The target is the type VI secretion system tube protein Hcp from Cellulomonas.

Target sequence: MANAFLRLDSIPGGSVDRSHRDWIDVRSVQWSESQSGTVLAGTGAGTGKVDARPVELTSSLGVASPLLFLACARGGHVPTATLELVHAGGRPAVVLRWQLQDVTVASYGLCDDVGAGEPVDAFSLTFRTLTFSYLPQRSDGSAGTPVTAGWDFVRHVPV

Starting minibinder sequence: DEDEEDFSDEELEELQEKMPKKLAKLMVKIFKNPKGKQRKKVLKDINDAMQEVLEKGDFKTEKSQNRALRKLYRKMSKILKKVEKANQ

The two are predicted to dock like this:
Amino acid sequence: MANAFLRLDSIPGGSVDRSHRDWIDVRSVQWSESQSGTVLAGTGAGTGKVDARPVELTSSLGVASPLLFLACARGGHVPTATLELVHAGGRPAVVLRWQLQDVTVASYGLCDDVGAGEPVDAFSLTFRTLTFSYLPQRSDGSAGTPVTAGWDFVRHVPV
Amino acid sequence: DEDEEDFSDEELEELQEKMPKKLAKLMVKIFKNPKGKQRKKVLKDINDAMQEVLEKGDFKTEKSQNRALRKLYRKMSKILKKVEKANQ
């Protein structure tokens, strides 16, 4: 139904999608954040901080595979990463965009994806900020008004 | 001779583009028709090779990173070609 693509600065992928040339074709994405909310006994202030887990991804093997391995090995930051979900159909449109800043490839390996029939890259991204955009499409196919919100997980403020 | 210390443009293209594509195609070929418990063994061997390169390699400079990649590709090629030959 939807296709997912990742652009990770300085790490070209092998996508042949017309709108995402050289992005990484993403097979799966998992992300969550949680709010403990609880200030342990008696503080009274809402001082809980949201915990963002790494973004976990799988992708088909390709030109990005060794670059992801090296990015993880050296531990440096990638300035930005952009994940886009595209609604499949006659007129594909980006419906969801995550923009991550100050990104690190925190893990990398090969795994056996039951549905793939081949091994896949399995990697994770840690980041400082996430900007989440929903990009609605009106019934006539025209672009609706985007809904965007972002959070800085280091300073704990809106982006 | 001194090219052994620096990577030529052709060698960089090989490491960054051609070899990854070649290895990916070979993996697809092998994994479409695996024999026995081949999937688990190949994945283990490749991940072990990656771990060895990480433990023994130097990643401080672009040159050392490229040397580590070259070593990894040689290990992966050896693993995959051995499996391909066994599948003939």

Every structure and outcome below is computed rather than measured, with effects on binding inferred from how the predicted interfaces score.

## Step 1: V53W

With V53W, the binder is predicted to bind more weakly than the starting design. Val53, on binder helix 2, rests against the target's Phe69. Tryptophan keeps that partner, but the binder shifts: its Glu62 gains a salt bridge to target Arg74, while helix 1 gives up contacts with target Leu61, Pro66 and Pro119. The larger ring probably fits only by displacing the binder.

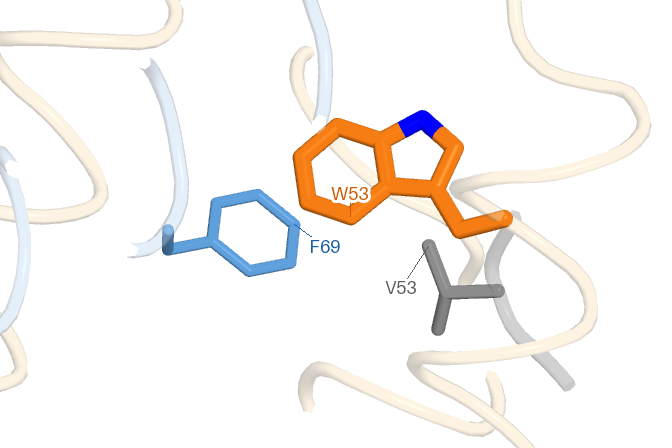
V53W beside target Phe69, with the old binder laid onto the new pose, the old side chain in gray, the new in orange and the target in blue. Here and below, any dashes link polar atoms that lie close in one sampled model; the text follows the consensus of the predictions, so the two can differ.

## Step 2: N47D

N47D is strongly disfavored by the calculation. Asn47 on binder helix 2 makes a hydrogen bond to the backbone of target Leu110, and with aspartate the binder can no longer be placed reliably. Aspartate has nearly the same shape, but it is charged and lacks the amide that donates hydrogen bonds, so this site likely needs a neutral donor.

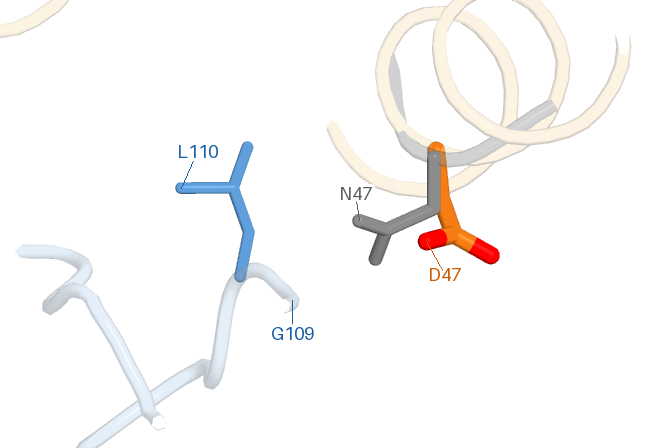
N47D with target Gly109 and Leu110.

## Step 3: M19R+I46V

The modelled interface improves greatly with M19R+I46V, which becomes the best design so far. Binder position 19, on helix 1, has no consistent target partner before or after, and position 46, on helix 2, touches target Leu110 either way.

Elsewhere, binder Pro20 gains target Leu67, and binder Leu23 and Ala24 meet target Pro66, which binder Leu69 leaves. Helix 1 may be settling more closely against the target, but neither substitution can be credited alone.

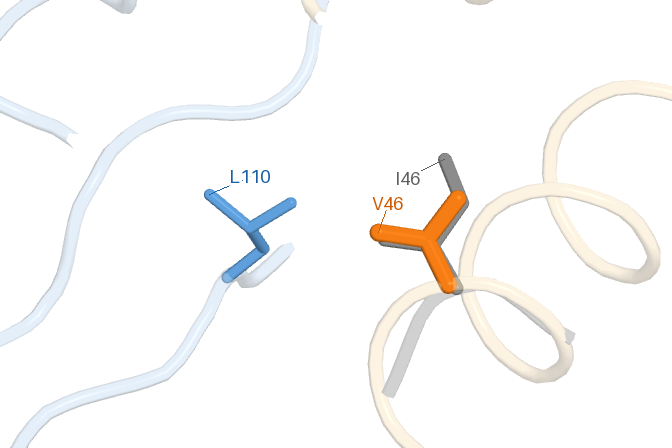
I46V next to target Leu110.

## Step 4: M50E+Q65M

Adding M50E+Q65M gives a design that is far inferior by the score. Met50 on binder helix 2 lies among the target's Phe69, Tyr108 and Leu110, whereas glutamate keeps only Phe69. On helix 3, binder position 65 trades target Leu70 for Arg74. Putting a charge into a hydrophobic patch is a plausible cost, though either substitution could be responsible.

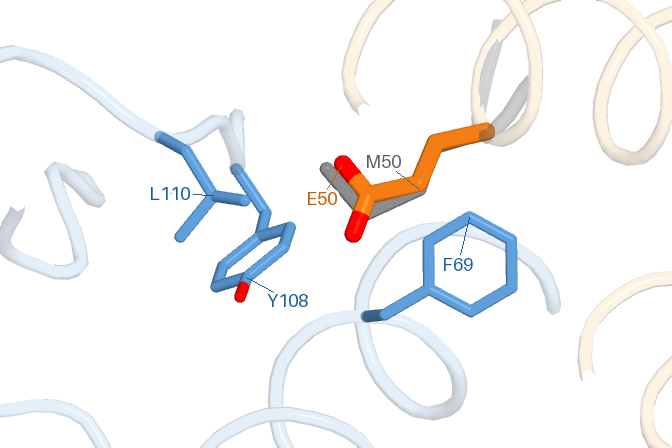
M50E with target Phe69, Tyr108 and Leu110.

## Step 5: L43F

The L43F variant is predicted to bind more weakly than the best design so far. Leu43 on binder helix 2 sits against target Leu110, Cys111 and Pro119. Phenylalanine keeps these and reaches Asp112 too, but binder Met27 loses target Ser65. The rigid ring may disturb the neighboring fit more than its extra reach is worth.

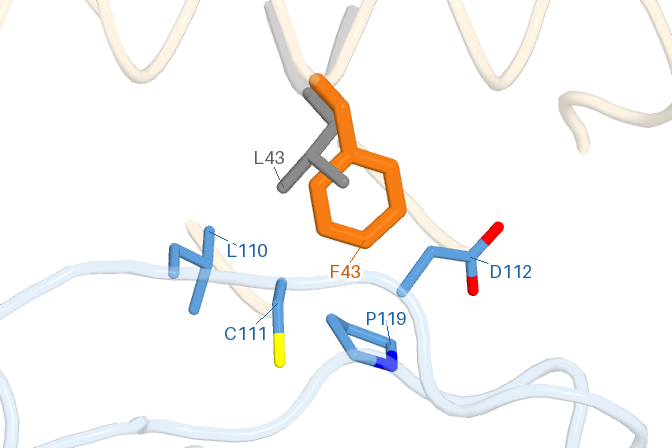
L43F among target Leu110, Cys111, Asp112 and Pro119.

## Step 6: F59D

With F59D, the modelled interface deteriorates sharply. From a binder loop, Phe59 covers Leu70, Ala73 and Arg74 on the target's helix, while aspartate finds no lasting partner. A salt bridge to that arginine might seem possible, but none appears, suggesting that broad nonpolar contact matters more here than an opposite charge.

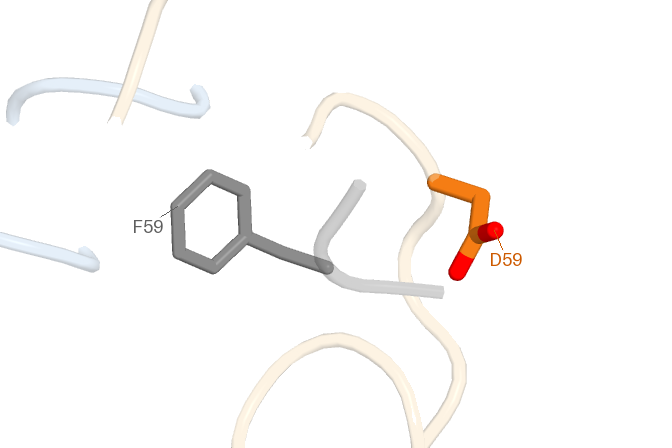
F59D, with the old binder laid onto the new pose and no target residue near enough to draw.

## Step 7: V28Y

The calculation strongly disfavors V28Y. Val28 on binder helix 1 only grazes target Leu61. Tyrosine makes no stable contact in its place, and binder Ala24, a turn away, loses target Pro66. A light contact need not mean spare room, and the bulky ring may nudge the helix out of position.

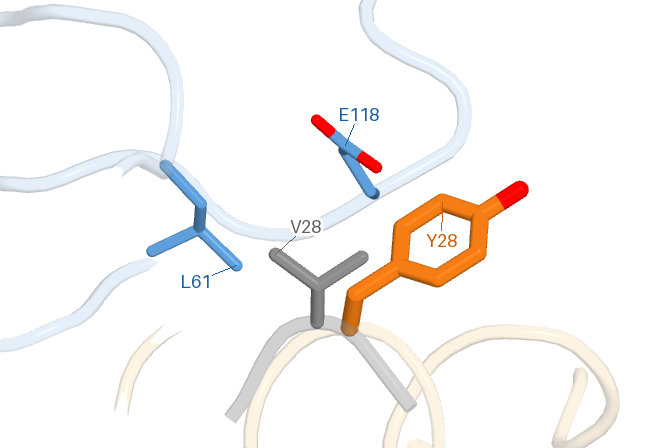
V28Y with target Leu61 and Glu118.

## Step 8: L43F+F59M

Together, L43F+F59M make the binder far inferior by the score. Binder Phe43 again adds target Asp112, and binder Met27 again loses target Ser65. In the binder loop, Met59 holds target Ala73 and Arg74 but lets go of Leu70. Since L43F alone costs less, methionine probably adds a penalty of its own, being hydrophobic but lacking a flat aromatic face.

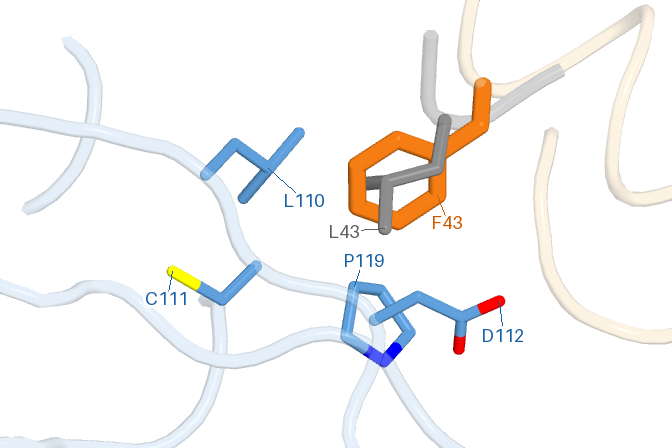
The L43F half of the pair, with target Leu110, Cys111, Asp112 and Pro119.

## Step 9: F31L+L43S

A binder carrying F31L+L43S is predicted to bind much more weakly. Phe31 on binder helix 1 spans target Leu61, Leu110 and Pro119, and leucine falls short of Pro119. Binder Ser43 merely brushes target Leu110 and Pro119, and binder Met27 also loses Leu110. Shrinking both side chains likely leaves this hydrophobic patch poorly covered, although their shares of the loss cannot be separated.

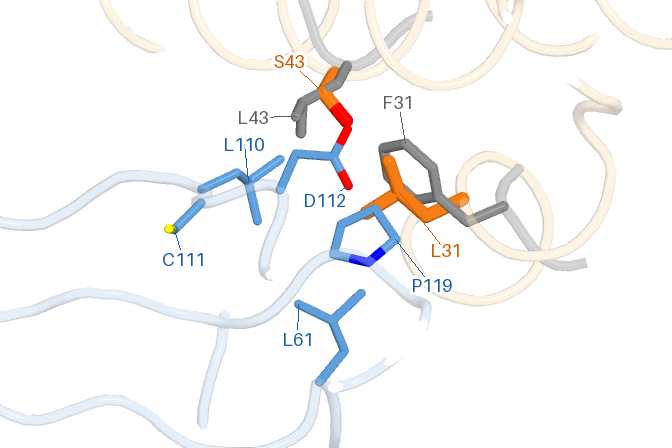
F31L+L43S with target Leu61, Leu110, Cys111, Asp112 and Pro119.

## Step 10: A24E+L69S

The modelled interface deteriorates severely with A24E+L69S. Beforehand, Ala24 on binder helix 1 nestles against target Val63 and Pro66, and Leu69 on binder helix 3 meets target Phe69 and Leu70. Afterward, the prediction settles on no trustworthy arrangement of the complex. Crowding by the glutamate, loss of the leucine's nonpolar surface, or both could be the cause.

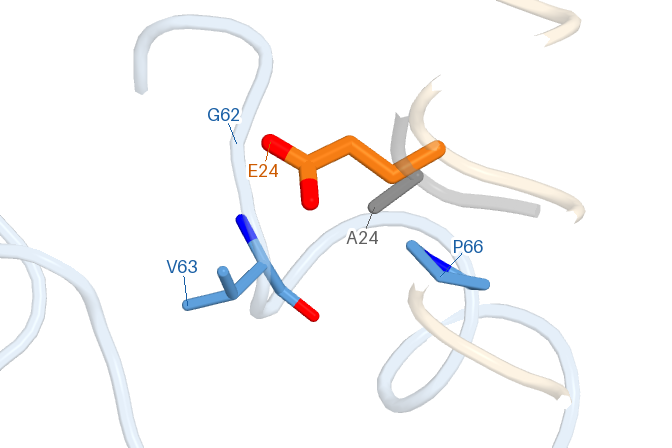
A24E near target Gly62, Val63 and Pro66.

## Step 11: F31W

F31W is disfavored by the calculation. Where binder Phe31 touches target Leu61, Leu110 and Pro119, tryptophan retains only the proline. Being aromatic is apparently not enough, and the smaller phenyl ring seems better shaped to reach the target's leucines.

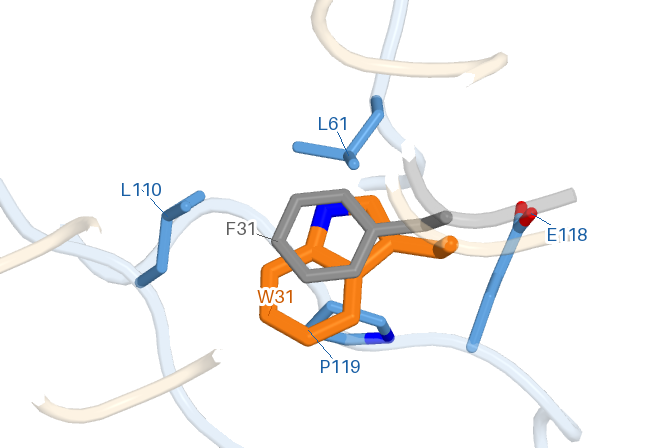
F31W with target Leu61, Leu110, Glu118 and Pro119.

## Step 12: F59T

With F59T, predicted binding is much weaker. Threonine in the binder loop touches target Ala73 and forms a hydrogen bond to its backbone, but it gives up phenylalanine's contacts with target Leu70 and Arg74. As with aspartate and methionine, the likely problem is reduced coverage of the target helix, which the new bond does not offset.

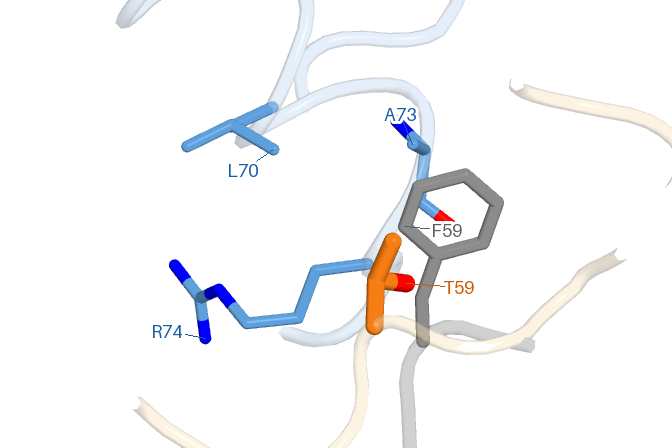
F59T beside target Leu70, Ala73 and Arg74.

## Step 13: A24R

By the score, A24R is far inferior. Arginine on binder helix 1 keeps target Pro66 but exchanges Val63 for Gly62. New hydrogen bonds appear elsewhere, from binder Gln51 to the backbone of target Tyr108 and from binder Gln65 to target Arg74, without rescuing the design. A long, charged side chain probably suits this close approach poorly, which would also fit step 10.

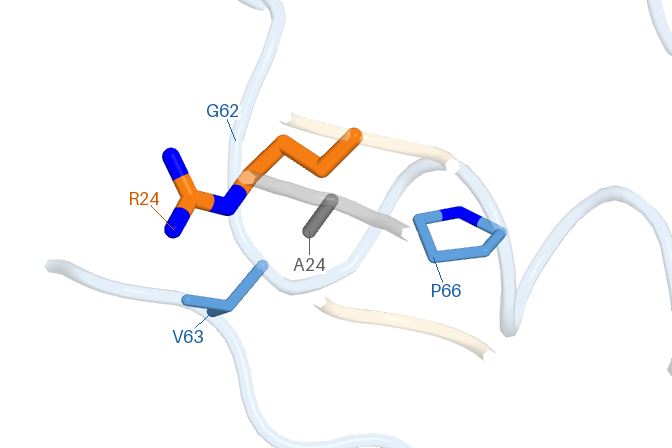
A24R with target Gly62, Val63 and Pro66.

## Step 14: Q65L

Q65L makes the modelled interface deteriorate greatly. Gln65 on binder helix 3 leans on target Leu70, whereas leucine only skims Leu70 and Arg74. Binder Phe59 loses its hold on that same target leucine. Glutamine may therefore help seat the neighboring loop in a way that a branched, nonpolar side chain cannot.

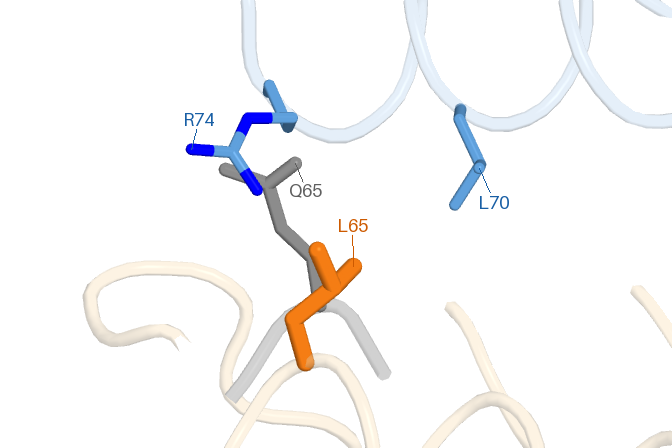
Q65L near target Leu70 and Arg74.

## Step 15: K40R

Predicted binding is essentially unchanged by K40R, and the substitution is not kept. Lys40 on binder helix 2 has only a glancing contact with target Asp112, and arginine has no persistent one. Swapping positive side chains at the rim seems to matter little.

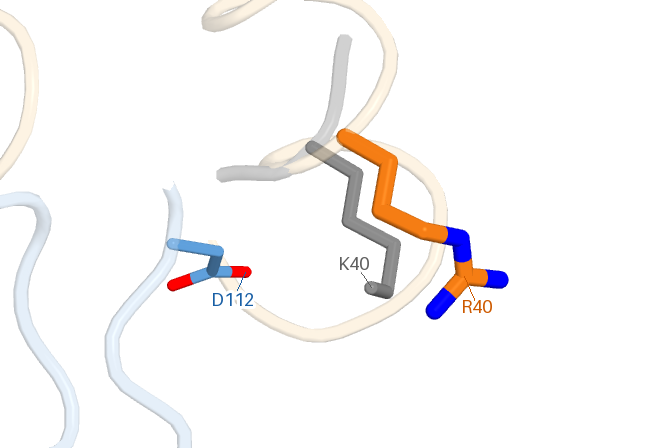
K40R and target Asp112.

## Step 16: P20E

P20E is favored by the calculation and joins M19R+I46V in the best design so far. Pro20 on binder helix 1 touches target Pro66 and Leu67, while glutamate lies against Leu67 and Leu70, with no salt bridge. The gain could come from that shifted contact, or from removing a proline, which constrains the backbone and cannot donate a helical hydrogen bond.

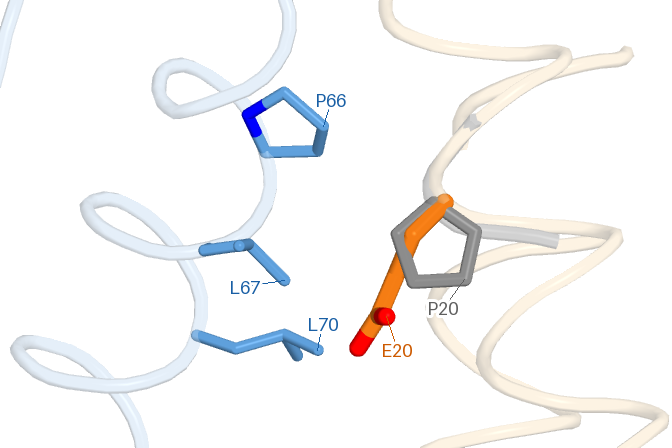
P20E with target Pro66, Leu67 and Leu70.

## Step 17: E20A

E20A comes out about level by the score, so the binder keeps Glu20. Alanine touches target Pro66 and Leu67, as proline did. Binder Gln16 and Lys21 pick up target contacts, while binder Val28, Phe31 and Val46 shed some. Because alanine does about as well as glutamate, the previous gain probably owes more to losing proline than to adding charge.

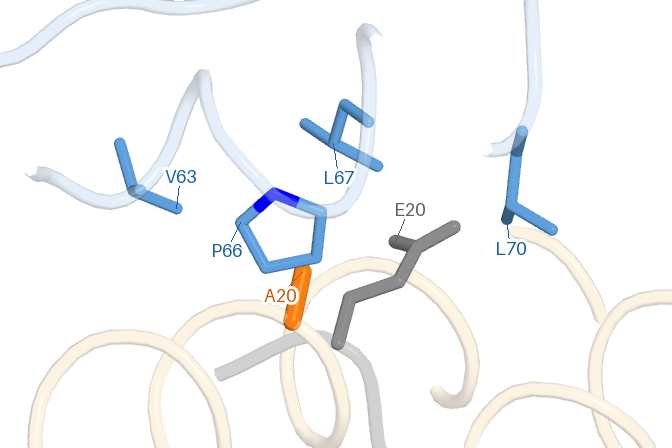
E20A with target Val63, Pro66, Leu67 and Leu70.

## Step 18: L54K

With L54K, the binder is predicted to bind more tightly, and the substitution is kept. Leu54 on binder helix 2 contacts target Phe69 and Ala73; lysine preserves both and extends to Cys72. Its long hydrocarbon stem can plausibly do leucine's job while the charged tip stays in water.

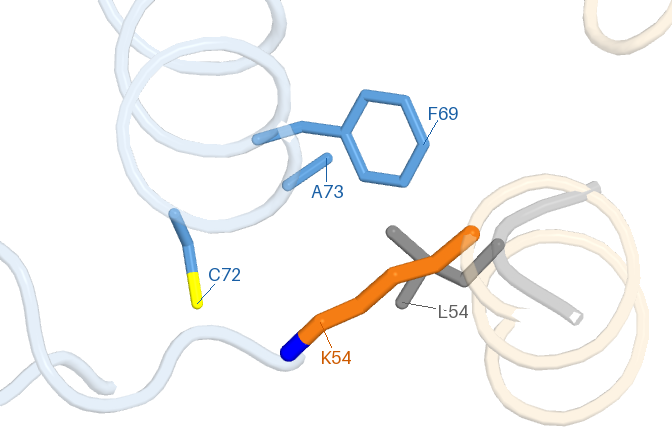
L54K beside target Phe69, Cys72 and Ala73.

## The final design

The best design overall carries M19R+P20E+I46V+L54K. It is predicted to bind much more tightly than the starting design, and its interface is modelled with confidence.

Final sequence: DEDEEDFSDEELEELQEKREKKLAKLMVKIFKNPKGKQRKKVLKDVNDAMQEVKEKGDFKTEKSQNRALRKLYRKMSKILKKVEKANQ

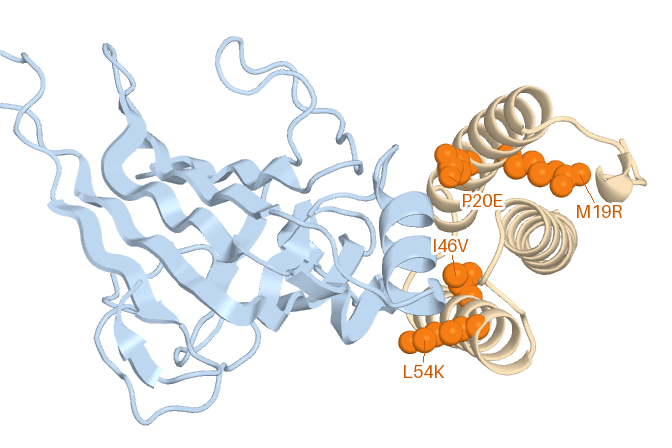
The whole final complex, with the target in pale blue, the binder in pale orange and side chains that differ from the start as orange spheres.

## What this target wants from a binder

The predictions favor closely fitted, mostly nonpolar cover over two neighboring target surfaces. Around target Leu61, Leu110 and Pro119, that means the binder's aromatic Phe31 and medium-sized Leu43, supported by Met27 and a compact Val28. Polar links sit alongside: binder Asn47 offers a neutral amide to the backbone of target Leu110, and binder Arg39, never varied here, forms a salt bridge with target Asp112.

Along the target helix from Pro66 to Arg74, the favored binder has a small Ala24, a modest Val53, a broad ring at Phe59 and glutamine at position 65. Its Met50, Leu69 and Leu72 add hydrophobic contact, though none is tested alone. Binder position 20 does well with glutamate or alanine in place of proline, position 54 benefits from lysine, and Arg19 with Val46 is favored as a pair.

The calculations argue against bulkier rings at binder positions 28, 31, 43 and 53, a long charged residue at 24, aspartate at 47, leucine at 65 and giving up the ring at 59. Charge appears acceptable where the side chain can still lie along the target, but an added contact or hydrogen bond is no guarantee of tighter predicted binding if the surrounding fit suffers.